# Side-chain replacements in a nanobody directed at a YdhG-like domain

The target was a YdhG-like domain-containing protein from Bacteroidota, modelled with this sequence: MTSDKDIITFLSSYSEKVTADALLLRKLLFAHLPDIQEQIDLPAKMIGYCYGQKYAELICMLIPSKKGLKLSFNRGSSLPDPDKLLQGTGKISRYVEIEGENEINSPQLKRLLAAALEAYRALK

The starting binder was a nanobody of 116 residues: QLQLVESGGGLVQAGGSLRLSCTASGSTFGMGWFRQGPGKEREFVAWIRSFDGSTYYADSVKGRFTISRDNAKNTLYLQMNSLKSEDTAVYYCAARSLNRYFSDVWGKGTRVTVSS

Here is the predicted structure of the unmutated complex.
């Protein structure tokens, strides 16, 4: 459905560093979220990672910007976060500010992804 | 089902202003405006992202149009200033819903005609 070419085109307006970090984060998401689907949200300038089309079925969203890269968790306010990665003041969503590959490759981020997947599965 | 009702279209002289409104019947996770001019494909105009309230504009309207949202009234606005003949179009409200986040729900549209 979403192709690698579509992702590269979407990222083409961002800096070289933001693009590289986004592509690395993308690989991490596919490695740790079994059978996850990827959908570009062009108006919102985000990439969604989801098991269905409903908001509750979105695990996270990859959000590039001129300044950097965020990974948003749609129900982040209710996720266990023992490593204190989550930021933000939204009603239910939270995000991780992605600063580079060390953070992307960290066990802490992998644990947070696992927690998000478990939380999704428990709500079904 | 989420329903969107636009209003505020009409005939306006070039250089004039118009404010469009769109009322949503339920919760949304992002809203925006698209338009379709005569003989053209539907094009993006403006979007307000629910995650952080960020706004985005097509280059052709940047600096002239302002998107905003009144959460209490569940209403989206588009303030259109310095209107040009090329702004003539049917303007569509679009929104993301709980049930189909990656497919826009569309209003019926409101026509804006900019005369010289």
């Amino acid at each position: 459905m979403t192709s690698d070419k579509d992702i590269i085109t979407f990222l083409s307006s961002y800096s070289e560093k933001v693009t590289a970090d986004a592509l690395l984060l993308r690989k991490l998401l596919f490695a740790h979220l079994p059978d996850i689907q990827e959908q570009i949200d062009l108006p919102a300038k985000m990439i969604g990672y989801c098991y269905g089309q409903k908001y509750a079925e979105l695990i996270c969203m990859l959000i590039p910007s001129k300044k950097g890269l965020k990974l948003s968790f749609n129900r982040g306010s209710s996720l266990p976060d023992p490593d204190k990665l989550l930021q933000g003041t939204g009603k239910i969503s939270r995000y991780v500010e992605i600063e580079g590959e060390n953070e992307i490759n960290s066990p802490q981020l992998k644990r947070l992804l696992a927690a998000a997947l478990e939380a999704y599965r428990a709500l079904k | 089902q989420l329903q969107l009702v636009e209003s505020g279209g009409g005939l306006v002289q070039a250089g004039g202003s118009l404010r469009l409104s769109c009322t949503a019947s339920g919760s949304t996770f992002g809203m925006g405006w698209f338009r379709q001019g005569p003989g053209k494909e539907r094009e993006f105009v403006a979007w307000i992202r629910s995650f952080d309230g960020s706004t985005y504009y097509a280059d052709s309207v940047k600096g002239r149009f302002t998107i905003s949202r009144d959460n209490a009234k569940n209403t989206l606005y588009l303030q259109m200033n310095s209107l040009k003949s090329e702004d003539t179009a049917v303007y569509y409200c679009a929104a993301r819903s709980l049930n189909r986040y990656f497919s826009d729900v569309w209003g019926k549209g409101t026509r804006v005609t900019v005369s010289s």

Residues are numbered sequentially along each chain, without an antibody numbering scheme. All structures and effects on binding were computed, and none was measured in the laboratory.

The site combined strand residues of the target, including D41, M46, M61, I63 and Y95, with the helical P43, A44 and Y55 and the loop residues Q53, K54 and L58. In the starting model, binder F44 and W47 lay against target P43, and binder R96 formed a salt bridge with target D41. Each trial made one replacement in the working design, meaning the best nanobody so far, and was judged against it.

## 1. F51Y

Binder F51 rested against target I63, S72 and Y95, and F51Y added a hydroxyl to its ring. Predicted affinity fell sharply, and the starting design was retained. The variant could not be placed reliably on the target, so no contacts explained the loss, which may have depended on the rest of this design as well as on the hydroxyl.

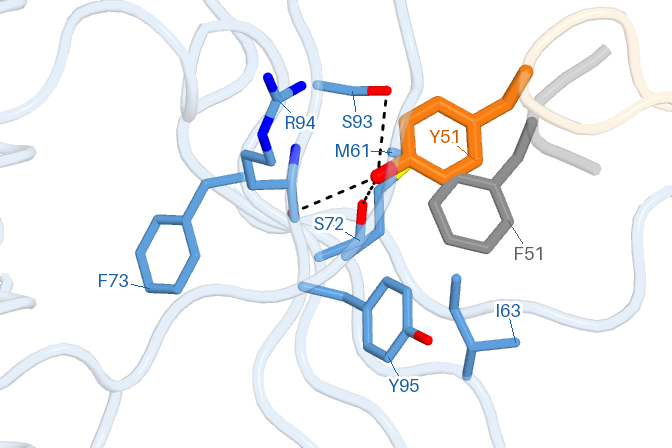
F51Y is shown with the old side chain in gray, the new one in orange and target residues, including I63, S72 and Y95, in blue. The close-ups each come from a single predicted structure, whose polar contacts are dashed; the text follows the consensus of the predictions, so the two can differ.

## 2. R49Y

Binder R49 donated a hydrogen bond to the backbone of target A44 and lay against A44 and M46. R49Y was predicted to diminish binding greatly and was discarded. No dependable model of the complex emerged. Plausibly, a rigid aromatic ring could not reach the backbone carbonyl as the long, flexible arginine had.

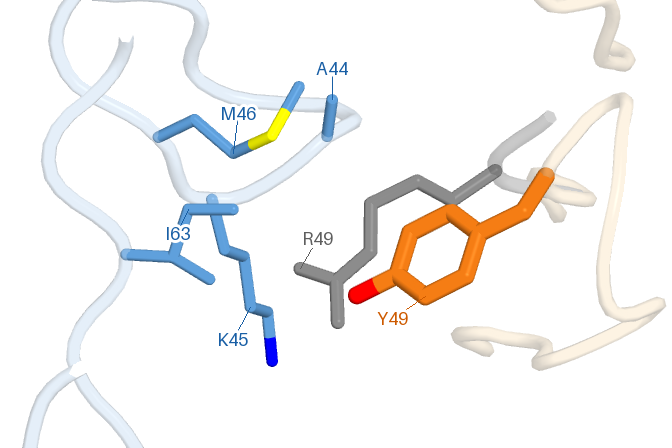
R49Y is laid onto the earlier design's pose, beside target A44, K45, M46 and I63.

## 3. F29H

F29H put a smaller, more polar ring where binder F29 met target Y55. Predicted binding was greatly reduced, so phenylalanine stayed. The variant's position on the target was uncertain, and it can only be inferred that Y55 was better served by a nonpolar partner.

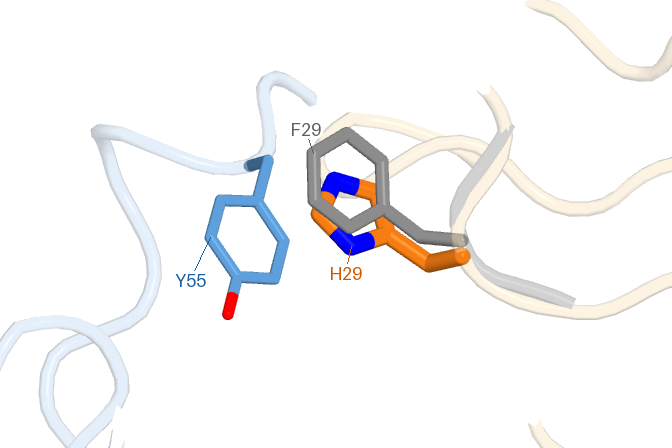
F29H is superimposed on the earlier design's pose, next to target Y55.

## 4. L98P

Binder L98 made a backbone-to-backbone hydrogen bond with target Y55. With L98P, predicted affinity rose substantially, and the variant became the working design. The hydrogen bond persisted, and binder Y56 gained contact with target A44. Proline has no amide hydrogen but can still accept a bond through its carbonyl, and its ring may have held the loop in a shape suited to doing so.

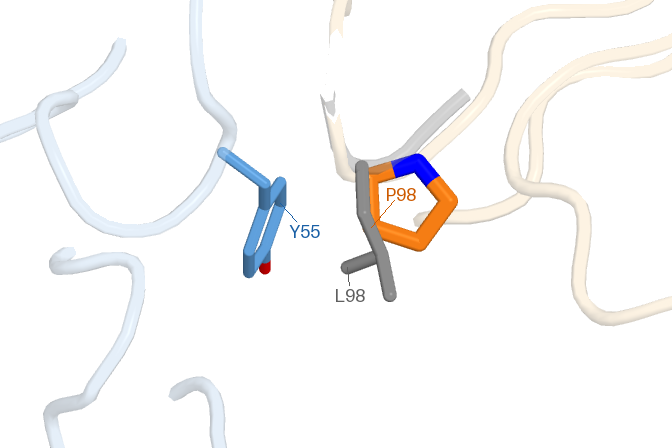
L98P is shown beside target Y55.

## 5. N99E

Binder N99 only grazed target Q53 and K54, and N99E brought a negative charge near that lysine. Predicted binding was essentially unchanged, and the replacement was not kept. The glutamate did form a salt bridge with K54, but the cost of drawing both charges away from water may have cancelled the attraction.

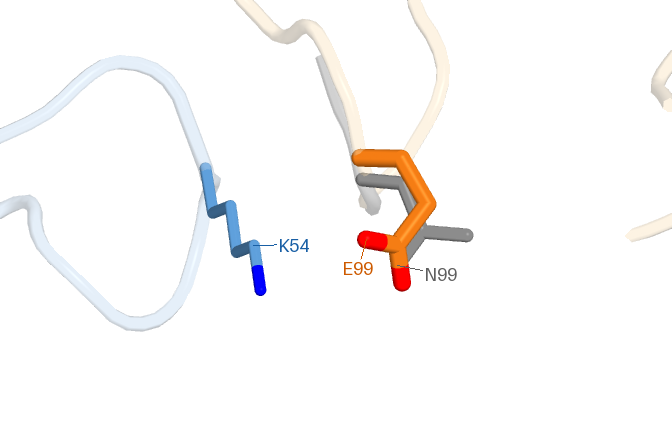
N99E is shown with target K54.

## 6. Y101I

Y101I removed an aromatic side chain that hydrogen-bonded to target D41 and contacted Y55, L58 and M61, at a position whose backbone bonded to that of target Q53. Predicted affinity held about level, and tyrosine was retained.

Isoleucine kept the backbone bond and lay against target K54, Y55 and L58, without the bond to D41. Contacts also shifted elsewhere: target M46 met binder F29 and F51 in place of R49, and binder F51 left target S72 and Y95. This rearrangement may have offset the local losses in this design.

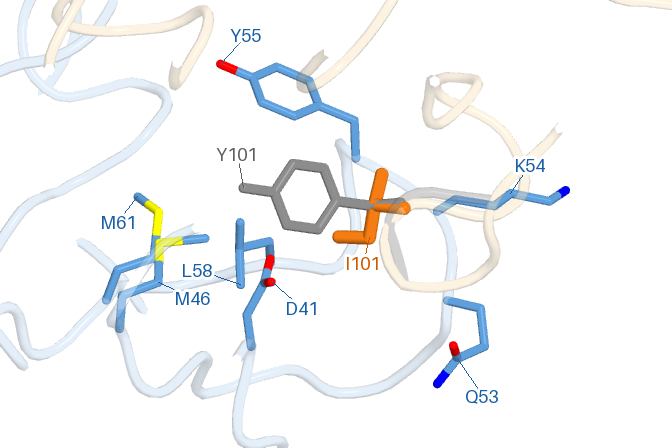
Y101I is shown among target D41, Q53, K54, Y55, L58 and M61.

## 7. Y56L

Binder Y56 lay against target A44 and K45. Y56L, which exchanged the ring for a branched aliphatic group, was predicted to boost binding and joined L98P in the working design.

Leucine kept both contacts. Binder F34, F51 and Y101 gained packing with target P43, M46 and D41, respectively, while binder R49 lost M46. The smaller side chain perhaps sufficed to cover an alanine and the hydrocarbon stem of a lysine while letting its neighbours settle more closely.

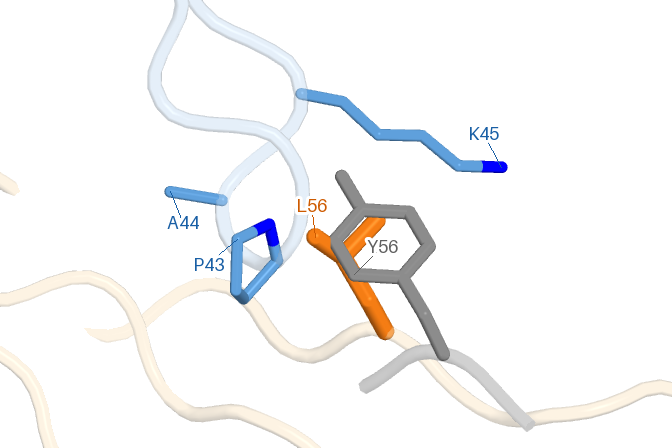
Y56L is shown against target P43, A44 and K45.

## 8. P98L

P98L restored leucine at the binder position whose backbone bonded to target Y55. Predicted binding was reduced, so proline remained. The hydrogen bond survived, but packing was lost between binder F51 and target S72 and between binder Y101 and target D41. Proline had now been favored in two backgrounds with the same bond present, consistent with an effect on loop conformation.

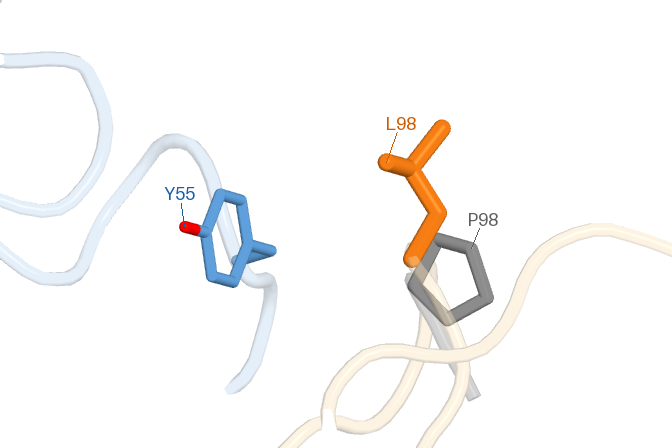
P98L is shown next to target Y55.

## 9. N99E

N99E was tried again, now alongside binder L56, with the asparagine still at the fringe of target Q53 and K54. There was no appreciable change in predicted affinity, and N99 stayed. This time the glutamate merely brushed those residues, suggesting that the earlier salt bridge was not a stable feature.

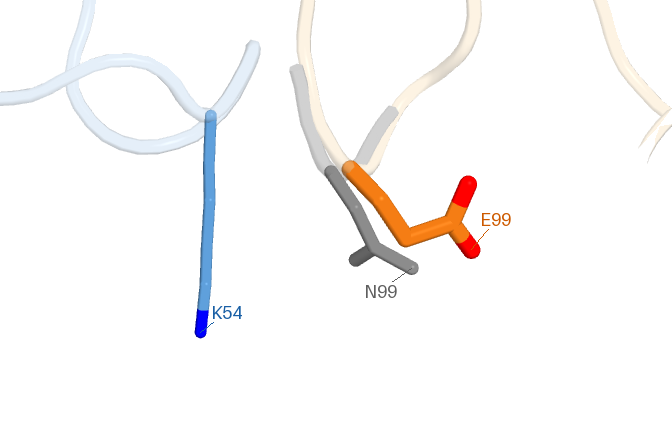
N99E is shown near target K54.

## 10. D104L

Binder D104 had no consistent contact with the target, and D104L exchanged its carboxylate for a hydrophobic group. Predicted binding was improved, and the replacement was carried forward. Leucine made only glancing contact with target P43, too little to explain the gain. Removing a negative charge from the region around target D41 and P43 may have helped.

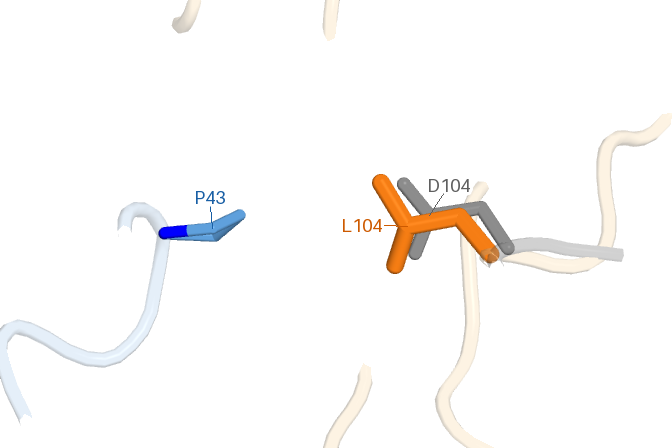
D104L is shown with target P43.

## 11. Y101I

Y101I was repeated in a design now carrying L56 and L104. Here the tyrosine both hydrogen-bonded to and lay against target D41, while still contacting Q53, Y55, L58 and M61. Predicted affinity fell, and the variant was set aside.

Isoleucine again kept the backbone bond to target Q53 and touched K54, Y55 and L58, but reached neither D41 nor M61. Binder F29 moved from target I92 to L58 and M61, and binder F102 lost target Q53. The tyrosine may have become harder to spare once it fitted more closely against D41.

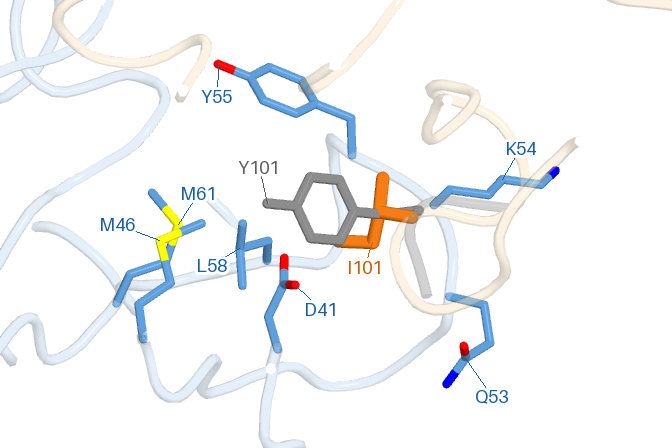
Y101I is shown with target D41, Q53, K54, Y55, L58 and M61.

## 12. F51Y

Binder F51 now lay against target M46, I63, K70 and Y95, and F51Y was made in this setting. Predicted binding stayed about the same, leaving phenylalanine in place. Tyrosine preserved those contacts, while binder R49 regained target M46 and binder D52 lost a salt bridge with target K70. The contrast with trial 1 suggested that tolerance of the hydroxyl depended on the surrounding design.

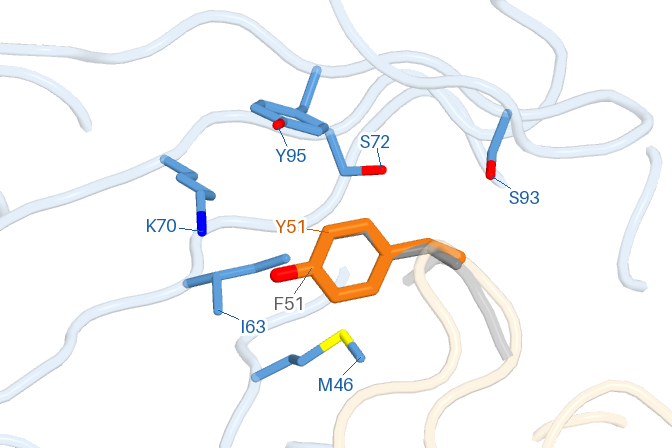
F51Y is shown among target M46, I63, K70 and Y95.

## 13. N99H

N99H placed an imidazole ring where binder N99 skimmed target Q53 and K54. Predicted affinity scarcely moved, and histidine was not adopted. It touched the same residues just as lightly, although binder R49 gained packing with target A44. Position 99 appeared too peripheral for these polar side chains to matter.

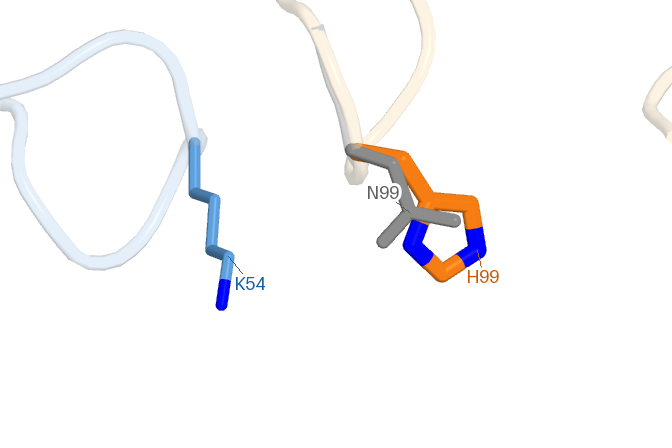
N99H is shown beside target K54.

## 14. F51N

F51N substituted a small amide for the binder ring that covered target M46, I63, K70 and Y95. Predicted binding was effectively unchanged, and the working design kept F51.

Asparagine made only faint contact with target M46, I63, S72, G90 and S93. Binder R49 gained packing with target A44 and M46, whereas binder F29, D52 and Y101 lost target I92, K70 and M61, respectively. The contacts did not explain this tolerance, which implied that the ring contributed less here than its packing suggested.

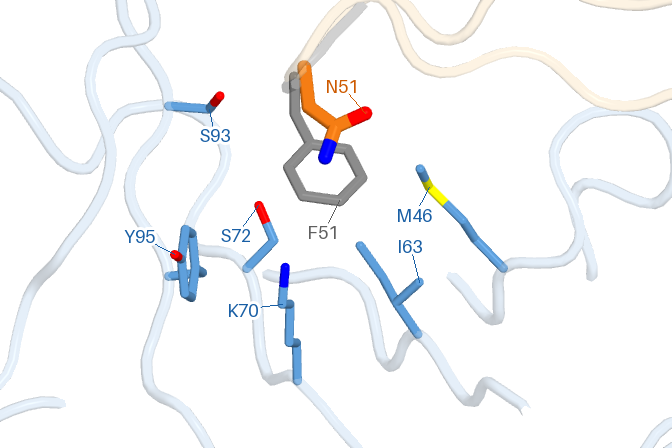
F51N is shown with target M46, I63, K70, S72, S93 and Y95.

## 15. F102N

F102N made the same chemical exchange at binder F102, which nestled against target Q39, C50, Q53 and L58. Predicted affinity fell steeply, and phenylalanine was kept.

Asparagine touched and hydrogen-bonded to target Q53 but lost Q39, C50 and L58. Farther away, binder F51 shifted from target Y95 toward M61 and S93, and binder F29 and D52 lost target I92 and K70. A new polar bond probably could not repay the loss of a large nonpolar surface in this patch.

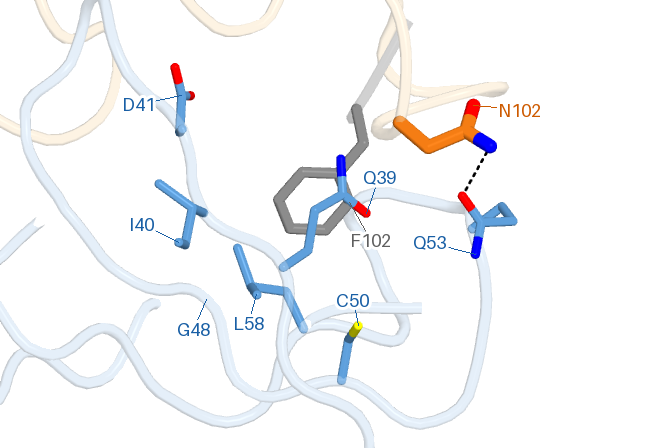
F102N is shown among target Q39, C50, Q53 and L58.

## 16. W47Y

Binder W47 covered target P43 and A44, and W47Y offered a smaller aromatic group. The replacement left predicted binding much as it was and was not retained. Tyrosine made the same contacts, though the salt bridge between binder D52 and target K70 disappeared. A single ring seemed sufficient for these small helical residues.

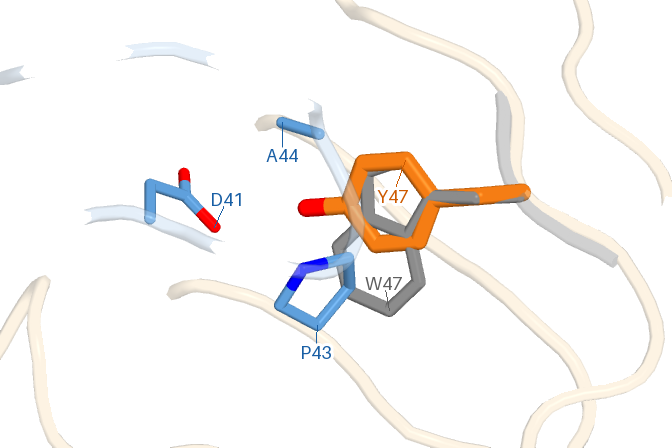
W47Y is shown beside target D41, P43 and A44.

## The final design and the target's preferences

The best design carried Y56L+L98P+D104L, and its predicted binding was greatly improved over the start, with a confidently modelled interface.

Its sequence was: QLQLVESGGGLVQAGGSLRLSCTASGSTFGMGWFRQGPGKEREFVAWIRSFDGSTLYADSVKGRFTISRDNAKNTLYLQMNSLKSEDTAVYYCAARSPNRYFSLVWGKGTRVTVSS

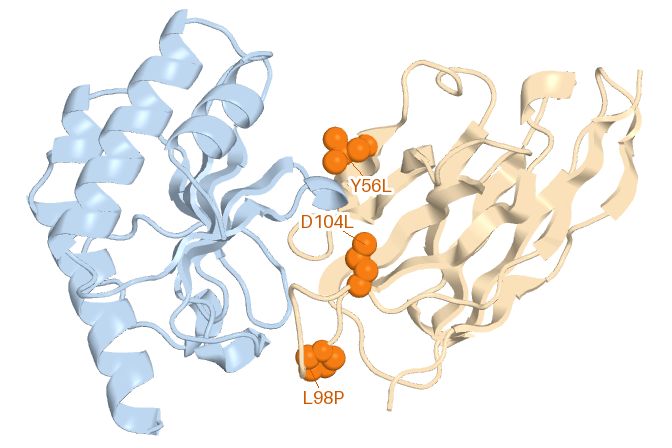
The final complex is shown with the target in pale blue, the binder in pale orange and the side chains of Y56L+L98P+D104L as orange spheres.

The predictions favored aromatic binder residues around target Y55 and L58: phenylalanine at 29 and 102, and at 101 a tyrosine that also reached target D41. They favored proline at binder 98, where the backbone bonded to target Y55, and arginine at 49, which bonded to the backbone of target A44. Leucine was preferred to tyrosine at binder 56 and to aspartate at 104. Binder R96 paired with target D41, and binder F34 and F44 met target P43, but these positions were never varied.

The predictions argued against smaller polar residues at binder 29 and 102, tyrosine at 49 and, in the final background, isoleucine at 101. Glutamate or histidine at 99 and tyrosine at 47 offered no advantage. Position 51 accepted tyrosine or asparagine in the final design, although tyrosine had been very costly at the start, making phenylalanine the safer choice. Overall, the models favored preserving the aromatic contacts and backbone hydrogen bonds while adjusting loop rigidity and the side chains around them.